# Lecture notes: an antibody Fv against a helix-and-strand site on a DUF3320 domain

The target is a DUF3320 domain-containing protein from Mycobacteriales. The site poses a mixed chemical problem. One side is helical, with small alanines and a leucine set among acidic and basic residues. Beside it run a short strand with polar groups and a tight loop of glycine, proline and leucine. A binder must cover the greasy patches closely while giving the charged and polar groups suitable partners. All structures and outcomes here are computed predictions; nothing was measured.

Target: MLGDRTDLDRTNSASVRRIITDAVRETVETEGPIALDRLARVVANRFGYDRVSAARKAFVIDCVPTELVHSGPLGTFVWPHQIDRATWAGYRTTPDDMTRSLNEIAPEEIVNAMKAACSSAGLESEPLMRATMAIFNQRRLAGASRERLESCIAAGLADGRLIRIGSHIRPGA

Starting design (an Fv, heavy and light variable domains): VH: QVQLQESGPGLVKPSETLSLTCAVSGYSITDYYYWGWIRQPPGKGLEWIGSINPILKTYYNPSLKSRVTISVDTSKNQFSLKLSSVTAADTAVYYCAGGDPYSGVIKNWGQGTLVTVSS VL: QSVLTQPPSVSAAPGQKVTISCSGSSSKRGRFAVSWYQQLPGTAPKLLIYDNIRRASGIPDRFSGSKSGTSATLGITGLQTGDEADYYCGTYKGYYDTVFGGGTKLEIK

Predicted structure:
């Protein structure tokens, strides 16, 4: 249908906005939970741009249905309408050429992976973070990546997906 | 149910240190939640003072940073605020608070305690 | 000094509708994510709305939130005398820190 470069530049067209919103909904159903910036990039690339400008991303973001957007201190993510974030237990690995950074992975997805990684006798925080890095094909546990994983451990403990027993972290019920 | 209760002196002299404690009940302070302090001068708006996250990293309002310390006492399930070198401008109702890690909103507020800075 | 700007006061009659605006710098990416708190006289604030549009548990649907660009709006319909309070918007700057607006006094006349 529509999908060329000029469609993203015609921001005053109601039909263009509808086409972009439909593409957003389709992408969220196939790739969600998905980081907002990544969603904007993926949708804009569908319209043939090699390089996605800030203005083009902003336009796509304006077309994202607000009810699908969940913002918080660990980032902004767009979730499929039918998924209950509180009970969703999935996590996804990706091929090297489609790897998501830790900031592009929803904290609930990271916590679900942590729950799987520590299933037997549990793990201390450092081995758990390293196992989680391996699940998502991440290279360095340093600085910002460490802080994000530590925050996800805390979030999982808070929502009961993880439990602490001594120095070990185990799956919650 | 998480409950928060502030305690400490209601009157502090200028140049001294304001010291408040928040007792947390219904939840272990060390497992999770970020904790924070917010103040409100009489008839004025809310001002965030600072927070401490689950890995004990502190974040302070830049306008107060040189005078504020937030700390945790895990054995008493309490966290505290110290504000040094107070003046009359520090007279306010002080609230302790707890926030949600996913949404970041402040879900739990203490009842607040008035601290007056006066000679 | 606040990053978030609110009108200092609004007034309306019982049964009417009122809106309260909150505008200012948004988080990175140009998105604006705002929470709303109600402070009844002599009490601590209470969360009404988060993430621009989402009602907190137990908040009636006559309270609503919306956004437009870098501006967020709290709407209250069917005004009751018990709604007379101060209303604050808030947003995050980064991990675990909050910026508040200056507050809006709602008078029911």
């Amino acid at each position: 249908m529509l999908g060329d470069r000029t469609d993203l530049d015609r921001t005053n067209s109601a039909s263009v906005r509808r086409i972009i919103t439909d593409a957003v909904r389709e992408t969220v159903e196939t790739e969600g939970p998905i980081a907002l910036d990544r969603l904007a990039r993926v949708v804009a690339n569908r319209f043939g741009y090699d390089r996605v400008s800030a203005a083009r991303k902003a336009f796509v973001i304006d077309c994202v249905p607000t009810e699908l957007v969940h913002s918080g201190p660990l980032g902004t993510f767009v979730w499929p309408h039918q998924i209950d974030r509180a009970t969703w237990a999935g996590y996804r690995t990706t091929p090297d050429d489609m790897t998501r950074s830790l900031n592009e992975i929803a904290p609930e997805e990271i916590v679900n992976a942590m729950k799987a990684a520590c299933s037997s006798a549990g793990l201390e925080s450092e081995p758990l973070m390293r196992a989680t890095m391996a699940i998502f094909n991440q290279r360095r546990l340093a600085g910002a990546s460490r802080e994000r994983l530590e925050s996800c451990i805390a979030a999982g403990l808070a929502d009961g997906r993880l439990i602490r027993i001594g120095s070990h972290i185990r799956p919650g019920a | 149910q998480v409950q928060l209760q502030e305690s400490g002196p209601g009157l502090v002299k200028p140049s001294e240190t304001l010291s408040l404690t928040c007792a947390v009940s219904g939840y272990s302070i060390t497992d999770y939640y970020y904790w924070g302090w917010i103040r409100q001068p009489p008839g004025k708006g809310l001002e965030w003072i600072g927070s401490i996250n689950p890995i004990l990293k502190t974040y302070y309002n830049p306008s107060l940073k040189s005078r504020v310390t937030i700390s945790v006492d895990t054995s008493k399930n309490q966290f505290s605020l110290k504000l040094s070198s107070v003046t009359a401008a520090d007279t306010a109702v002080y609230y302790c608070a707890g926030g949600d890690p996913y949404s970041g909103v402040i879900k739990n507020w203490g009842q607040g305690t008035l601290v007056t800075v006066s000679s | 000094q606040s990053v978030l700007t609110q009108p200092p006061s609004v007034s309306a009659a019982p049964g009417q509708k009122v809106t309260i605006s909150c505008s200012g710098s948004s988080s990175k990416r140009g998105r604006f994510a705002v929470s709303w708190y109600q402070q009844l006289p002599g009490t601590a604030p209470k969360l009404l709305i988060y993430d621009n549009i989402r009602r907190a548990s137990g908040i009636p649907d006559r309270f609503s939130g919306s956004k437009s660009g870098t501006s967020a709006t709290l709407g209250i319909t069917g005004l009751q005398t018990g709604d007379e309070a101060d209303y604050y918007c808030g947003t995050y700057k980064g991990y675990y820190d909050t910026v508040f607006g200056g507050g809006t006094k709602l008078e029911i006349k």

Residues with the prefix H: or L: belong to the binder's heavy or light chain; those without a prefix belong to the target. Numbering runs sequentially along each chain, not by an antibody scheme.

In the starting model, H:Y102 in CDR-H3 lay against P107, E108, A155 and D159 and hydrogen-bonded to D159. H:P54 and H:I55 in CDR-H2 met the helix at A154 and E150. On the light chain, the side chains of L:D51 and L:R54 in CDR-L2 hydrogen-bonded along the strand, around S71 and H70, while L:Y95 in CDR-L3 covered P73, L74 and E147. This design was the first incumbent.

1. The first variant carried L:R31→G in CDR-L1. The arginine had rested against L36, a helical leucine. The mutation came out ahead in the prediction, so glycine was carried forward in a new incumbent. G31 made no lasting contact of its own, while H:N53 now touched A154. A likely reason is that a long, charged side chain gained little beside a hydrophobic leucine.

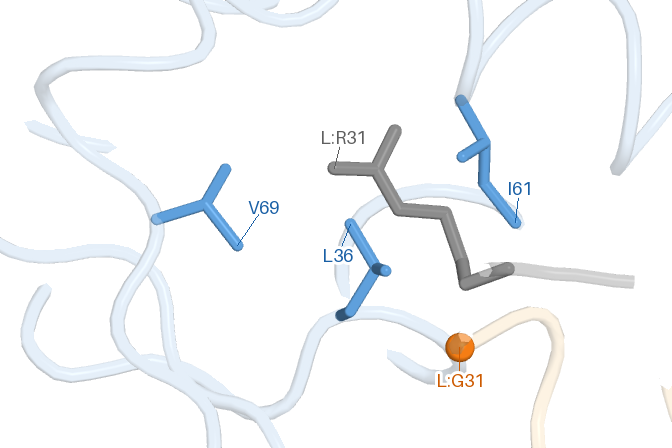
Close-up of L:R31→G with the old side chain in gray, the new one in orange and target residues L36, I61 and V69 in blue. These views use one predicted model apiece and draw its polar contacts as dashes; the text follows the consensus of the predictions, so the two can differ.

2. Next came L:D51→Y in CDR-L2. The aspartate side chain had hydrogen-bonded to both the backbone and the side chain of S71 on the strand. The mutation was predicted to be severely damaging, and the incumbent stayed. The model gave no reliable placement for the variant, so its contacts cannot be read. The loss of the aspartate's carboxylate, a good partner for S71, is a plausible cause.

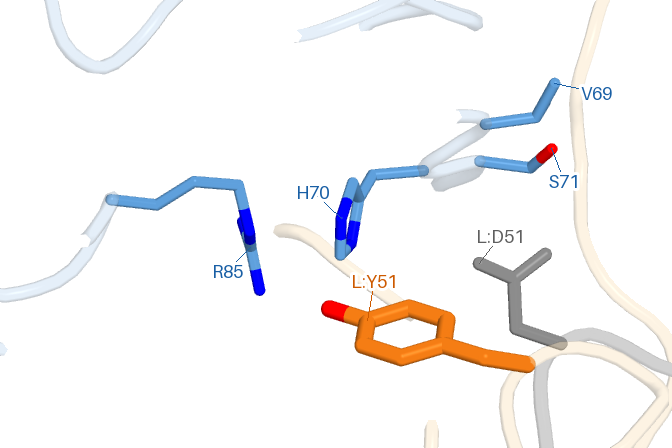
Close-up of L:D51→Y, with the variant laid onto the earlier design's pose and target residues V69, H70, S71 and R85 drawn.

3. The mutation L:Y95→W exchanged one aromatic for a larger one in CDR-L3. The tyrosine had covered P73 and L74 in the loop and E147 on the helix. The variant was inferior by the score, and the incumbent kept its tyrosine. W95 still met P73 and L74 but touched S151 instead of E147, and across the interface H:N53 and H:I55 lost their contacts with A154. The extra bulk may have fitted less well here.

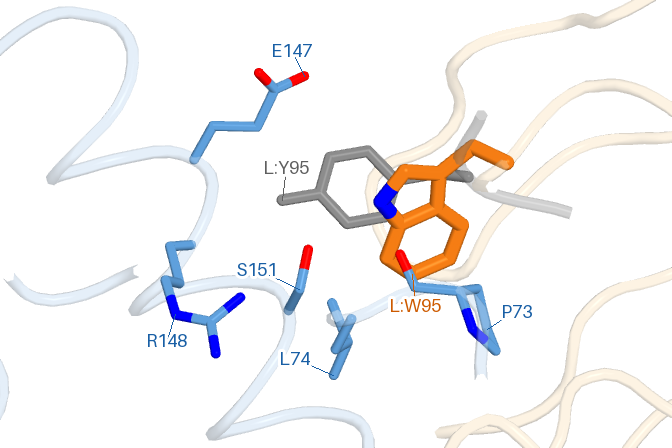
Close-up of L:Y95→W with target residues P73, L74, E147, R148 and S151 drawn.

4. In CDR-H2, H:P54→T replaced a proline that had lain against L157 on the helix. The variant underperformed in silico by a wide margin and was dropped. T54 gained a hydrogen bond from its backbone to R164, but the contact with L157 was gone. Trading a nonpolar surface for a smaller, polar one beside a leucine probably cost more than the new bond returned.

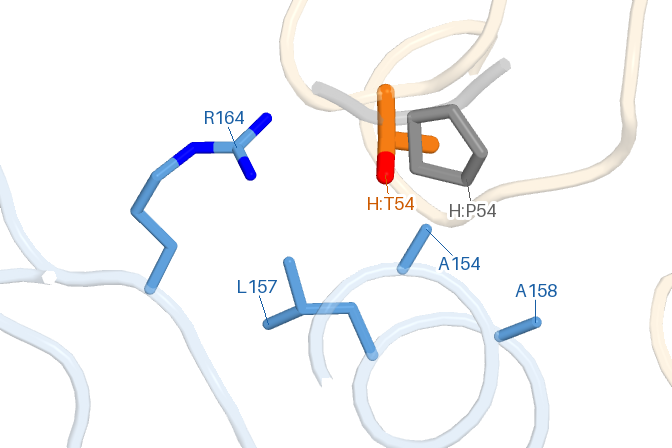
Close-up of H:P54→T with target residues A154, L157, A158 and R164 drawn.

5. H:Y34→R changed a CDR-H1 tyrosine that had no lasting contact with the target. It was nevertheless predicted to impair binding greatly, and Y34 was retained. The variant had no dependable modelled placement, and the old contacts offer no explanation.

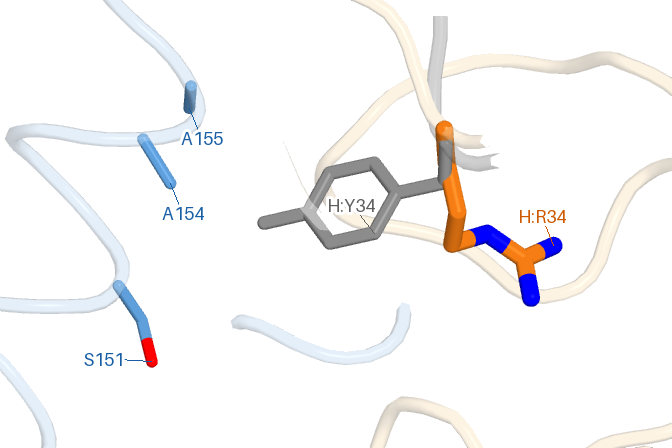
Close-up of H:Y34→R, with the variant laid onto the earlier design's pose and target residues S151, A154 and A155 drawn.

6. The same position was then tested with a nonpolar side chain, H:Y34→L, again replacing a tyrosine without a lasting target contact. This variant too fell far behind in the prediction, leaving the incumbent unchanged. Its placement was equally uncertain. Since a charged and a greasy replacement both failed by the score, the tyrosine itself seems to matter, perhaps by supporting the binder's own loops, though the contacts do not show this.

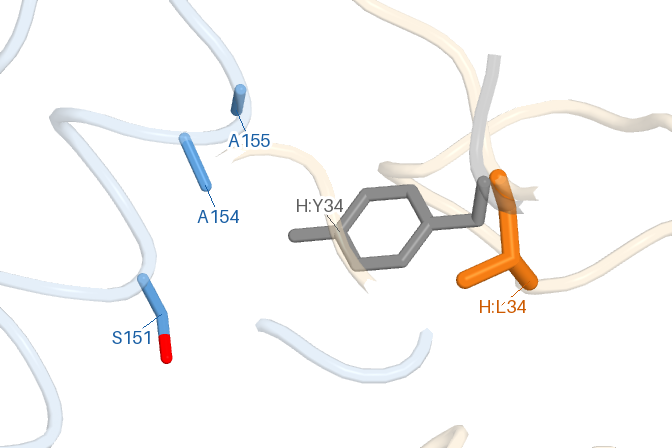
Close-up of H:Y34→L, with the variant laid onto the earlier design's pose and target residues S151, A154 and A155 drawn.

7. L:D51→T returned to the aspartate that hydrogen-bonded to S71, this time with a small, polar replacement. The mutation was predicted to be strongly damaging, and D51 stayed. Once more no trustworthy placement emerged. Threonine can form hydrogen bonds but lacks the negative charge, so the result fits the idea that this position needs an acid.

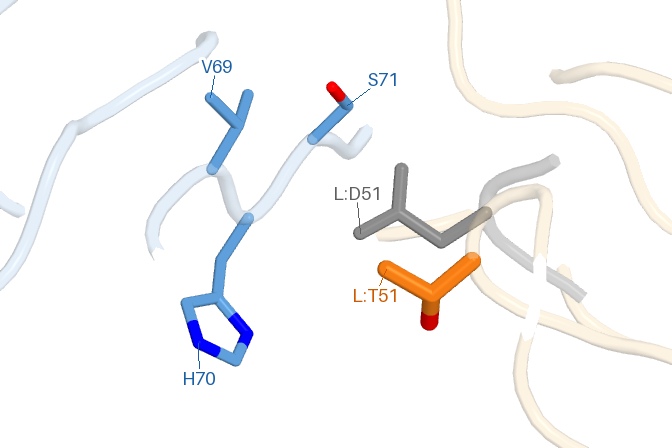
Close-up of L:D51→T, with the variant laid onto the earlier design's pose and target residues V69, H70 and S71 drawn.

8. H:Y33→R altered a CDR-H1 residue that only grazed A158 on the helix. The mutation was predicted to be tolerated, with the score about level, and the incumbent was kept. R33 grazed A158 in the same way. Elsewhere, the side chain of L:Y96 gained a hydrogen bond to the backbone of S151, while L:D51 lost its bond to the side chain of S71. So slight a contact probably left little to win or lose.

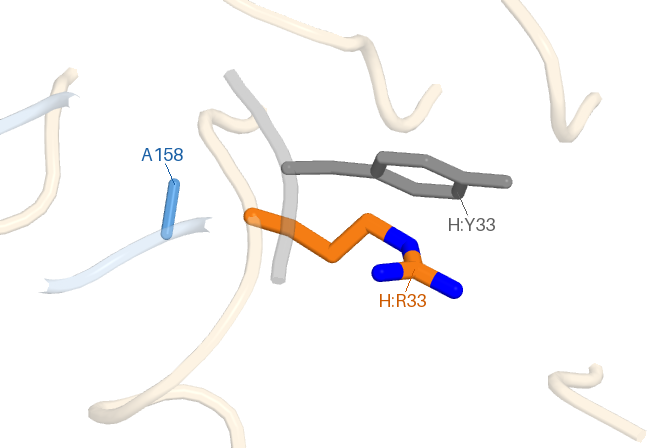
Close-up of H:Y33→R with target residue A158 drawn.

9. Three mutations came together: H:T30→V in CDR-H1, H:P54→L in CDR-H2 and L:Y96→E in CDR-L3. T30 had grazed L157, P54 had lain against the same leucine, and Y96 had covered P73. The combination was far inferior by the score, and none of it was carried forward. None of the three new residues was placed with confidence. An added negative charge near an acidic helix could have hurt, but the variant cannot divide the blame.

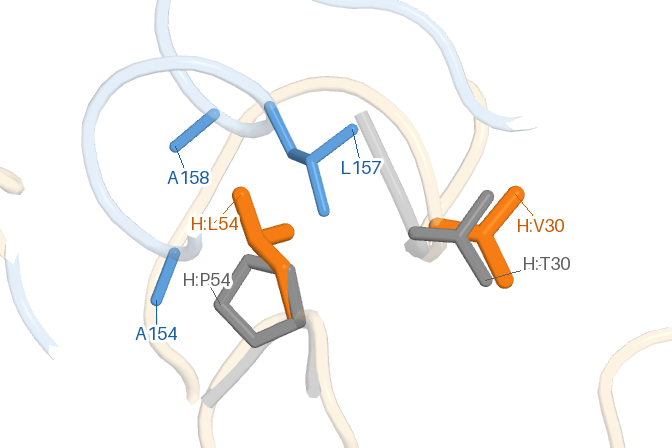
Close-up of H:P54→L and H:T30→V, with the variant laid onto the earlier design's pose and target residues A154, L157 and A158 drawn.

10. Another triple variant joined H:Y32→N in CDR-H1, H:Y102→W in CDR-H3 and L:Y92→W in CDR-L3. Y32 had grazed A158; Y102 had touched P107, E108, A155 and D159, with a hydrogen bond to D159; Y92 had met G72 and P73, its side chain bonding to the backbone of G72. Together they outperformed the incumbent in silico, and all three were carried forward. W102 lost the bond to D159 but reached V111, W92 added contact with S71, and N32 still only grazed the helix. Greater aromatic surface is a plausible benefit, though the three effects remained tangled.

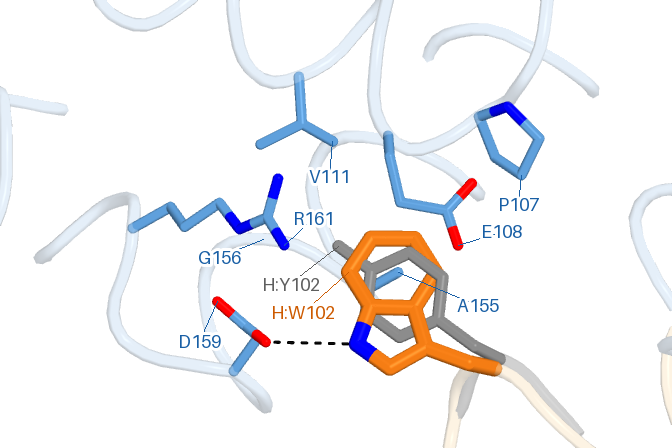
Close-up of H:Y102→W with target residues P107, E108, V111, A155, G156, D159 and R161 drawn.

11. H:N32→Y restored the original residue at a position where asparagine had only brushed L157 and A158. The variant was superior by the score and became the incumbent, with both tryptophans retained. Y32 itself merely brushed A158. The side chain of L:Y96 gained a hydrogen bond to the backbone of S151, while L:W92 lost its bond to G72. An aromatic ring may simply suit this alanine-rich surface better than a polar amide. The result also suggests that N32 had not been the source of the previous gain.

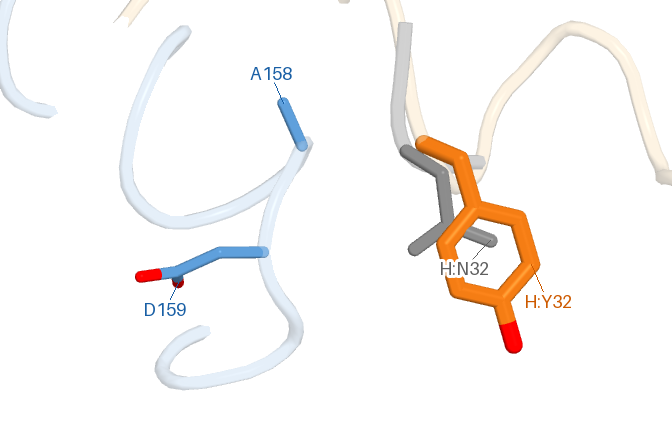
Close-up of H:N32→Y with target residues A158 and D159 drawn.

12. Three heavy-chain mutations followed: H:Y32→F, H:W102→Y and H:G104→Y. Y32 had brushed A158, and G104 had brushed P73. W102 had covered L74, P107, E108, V111, A155 and D159, with its side chain bonded to the backbone of A155. The set was predicted to be highly damaging, and the incumbent stood. Y102 regained a hydrogen bond to D159 but lost V111 and the bond to A155; Y104 lay against P73, F32 changed little, and L:Y96 lost its contacts with S151. The smaller ring at 102 may have contributed, but no single mutation can be held responsible.

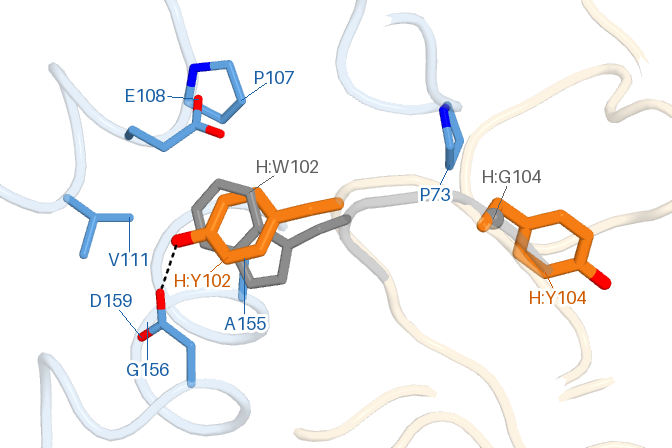
Close-up of H:W102→Y and H:G104→Y with target residues P73, P107, E108, V111, A155, G156 and D159 drawn.

13. L:G30→A added one methyl group in CDR-L1, where the glycine's backbone had hydrogen-bonded to T76. The score hardly moved, so the mutation was predicted to be tolerated, and the incumbent kept G30. A30 lost that bond and lightly touched L36, I61 and T76, while L:R29 lost its bond to the backbone of P73. The small nonpolar contacts may have offset the lost bonds.

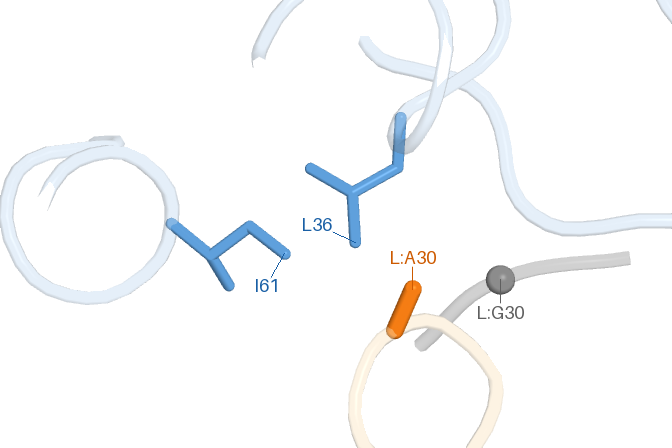
Close-up of L:G30→A, with the old binder laid onto the new pose and target residues L36 and I61 drawn.

14. L:Y96→S cut back a CDR-L3 tyrosine whose side chain had hydrogen-bonded to the backbones of S151 and A155 and lain against S151. The variant came out far behind in the prediction and was not adopted. S96 had no lasting contact, and the whole modelled pose shifted: H:P54 left L157, and H:K57 exchanged its salt bridge with E150 for one with E147. Serine is probably too small to replace the tyrosine's reach.

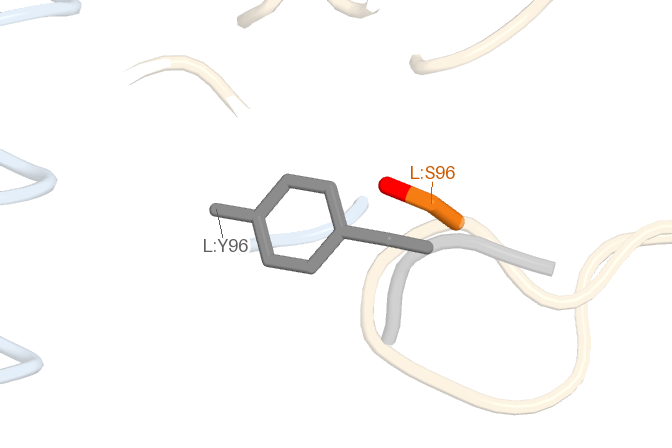
Close-up of L:Y96→S, with the old binder laid onto the new pose and no target residue close enough to be drawn.

The best design overall was therefore the variant from trial 11. It differed from the start by L:R31→G, H:Y102→W and L:Y92→W, and was predicted to be far superior to it.

Final design: VH: QVQLQESGPGLVKPSETLSLTCAVSGYSITDYYYWGWIRQPPGKGLEWIGSINPILKTYYNPSLKSRVTISVDTSKNQFSLKLSSVTAADTAVYYCAGGDPWSGVIKNWGQGTLVTVSS VL: QSVLTQPPSVSAAPGQKVTISCSGSSSKRGGFAVSWYQQLPGTAPKLLIYDNIRRASGIPDRFSGSKSGTSATLGITGLQTGDEADYYCGTWKGYYDTVFGGGTKLEIK

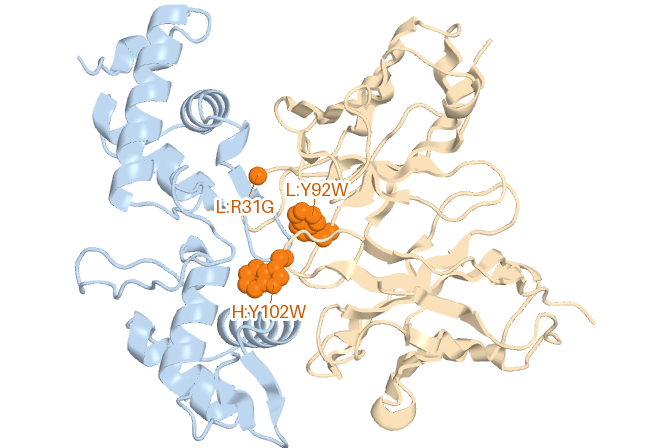
The whole final complex, with the target in pale blue, the binder in pale orange and the side chains that differ from the start as orange spheres.

What does this target want from a binder? On the strand, the predictions favored an acid at L:51 to partner S71; neither tyrosine nor threonine would do. Against the loop and the neighboring helix, they favored tyrosine at L:95 over tryptophan, and tyrosine at L:96 over serine. At H:102 and L:92 they leaned toward tryptophan, but these mutations arrived together and were never separated. On the helical face, proline at H:54 was favored over threonine beside L157, and tyrosine at H:32 over asparagine. H:Y34 should be kept although its contacts do not say why. Glycine was favored over arginine at L:31, near L36, while H:33 and L:30 tolerated the changes tried. H:K57, paired with E150, and L:R54, bonded along the strand, look useful in the model but were never varied. The predictions advise against removing the acid at L:51, shrinking L:Y96 or placing a small polar residue at H:54. The failed combinations leave H:30, H:104 and glutamate at L:96 as open questions.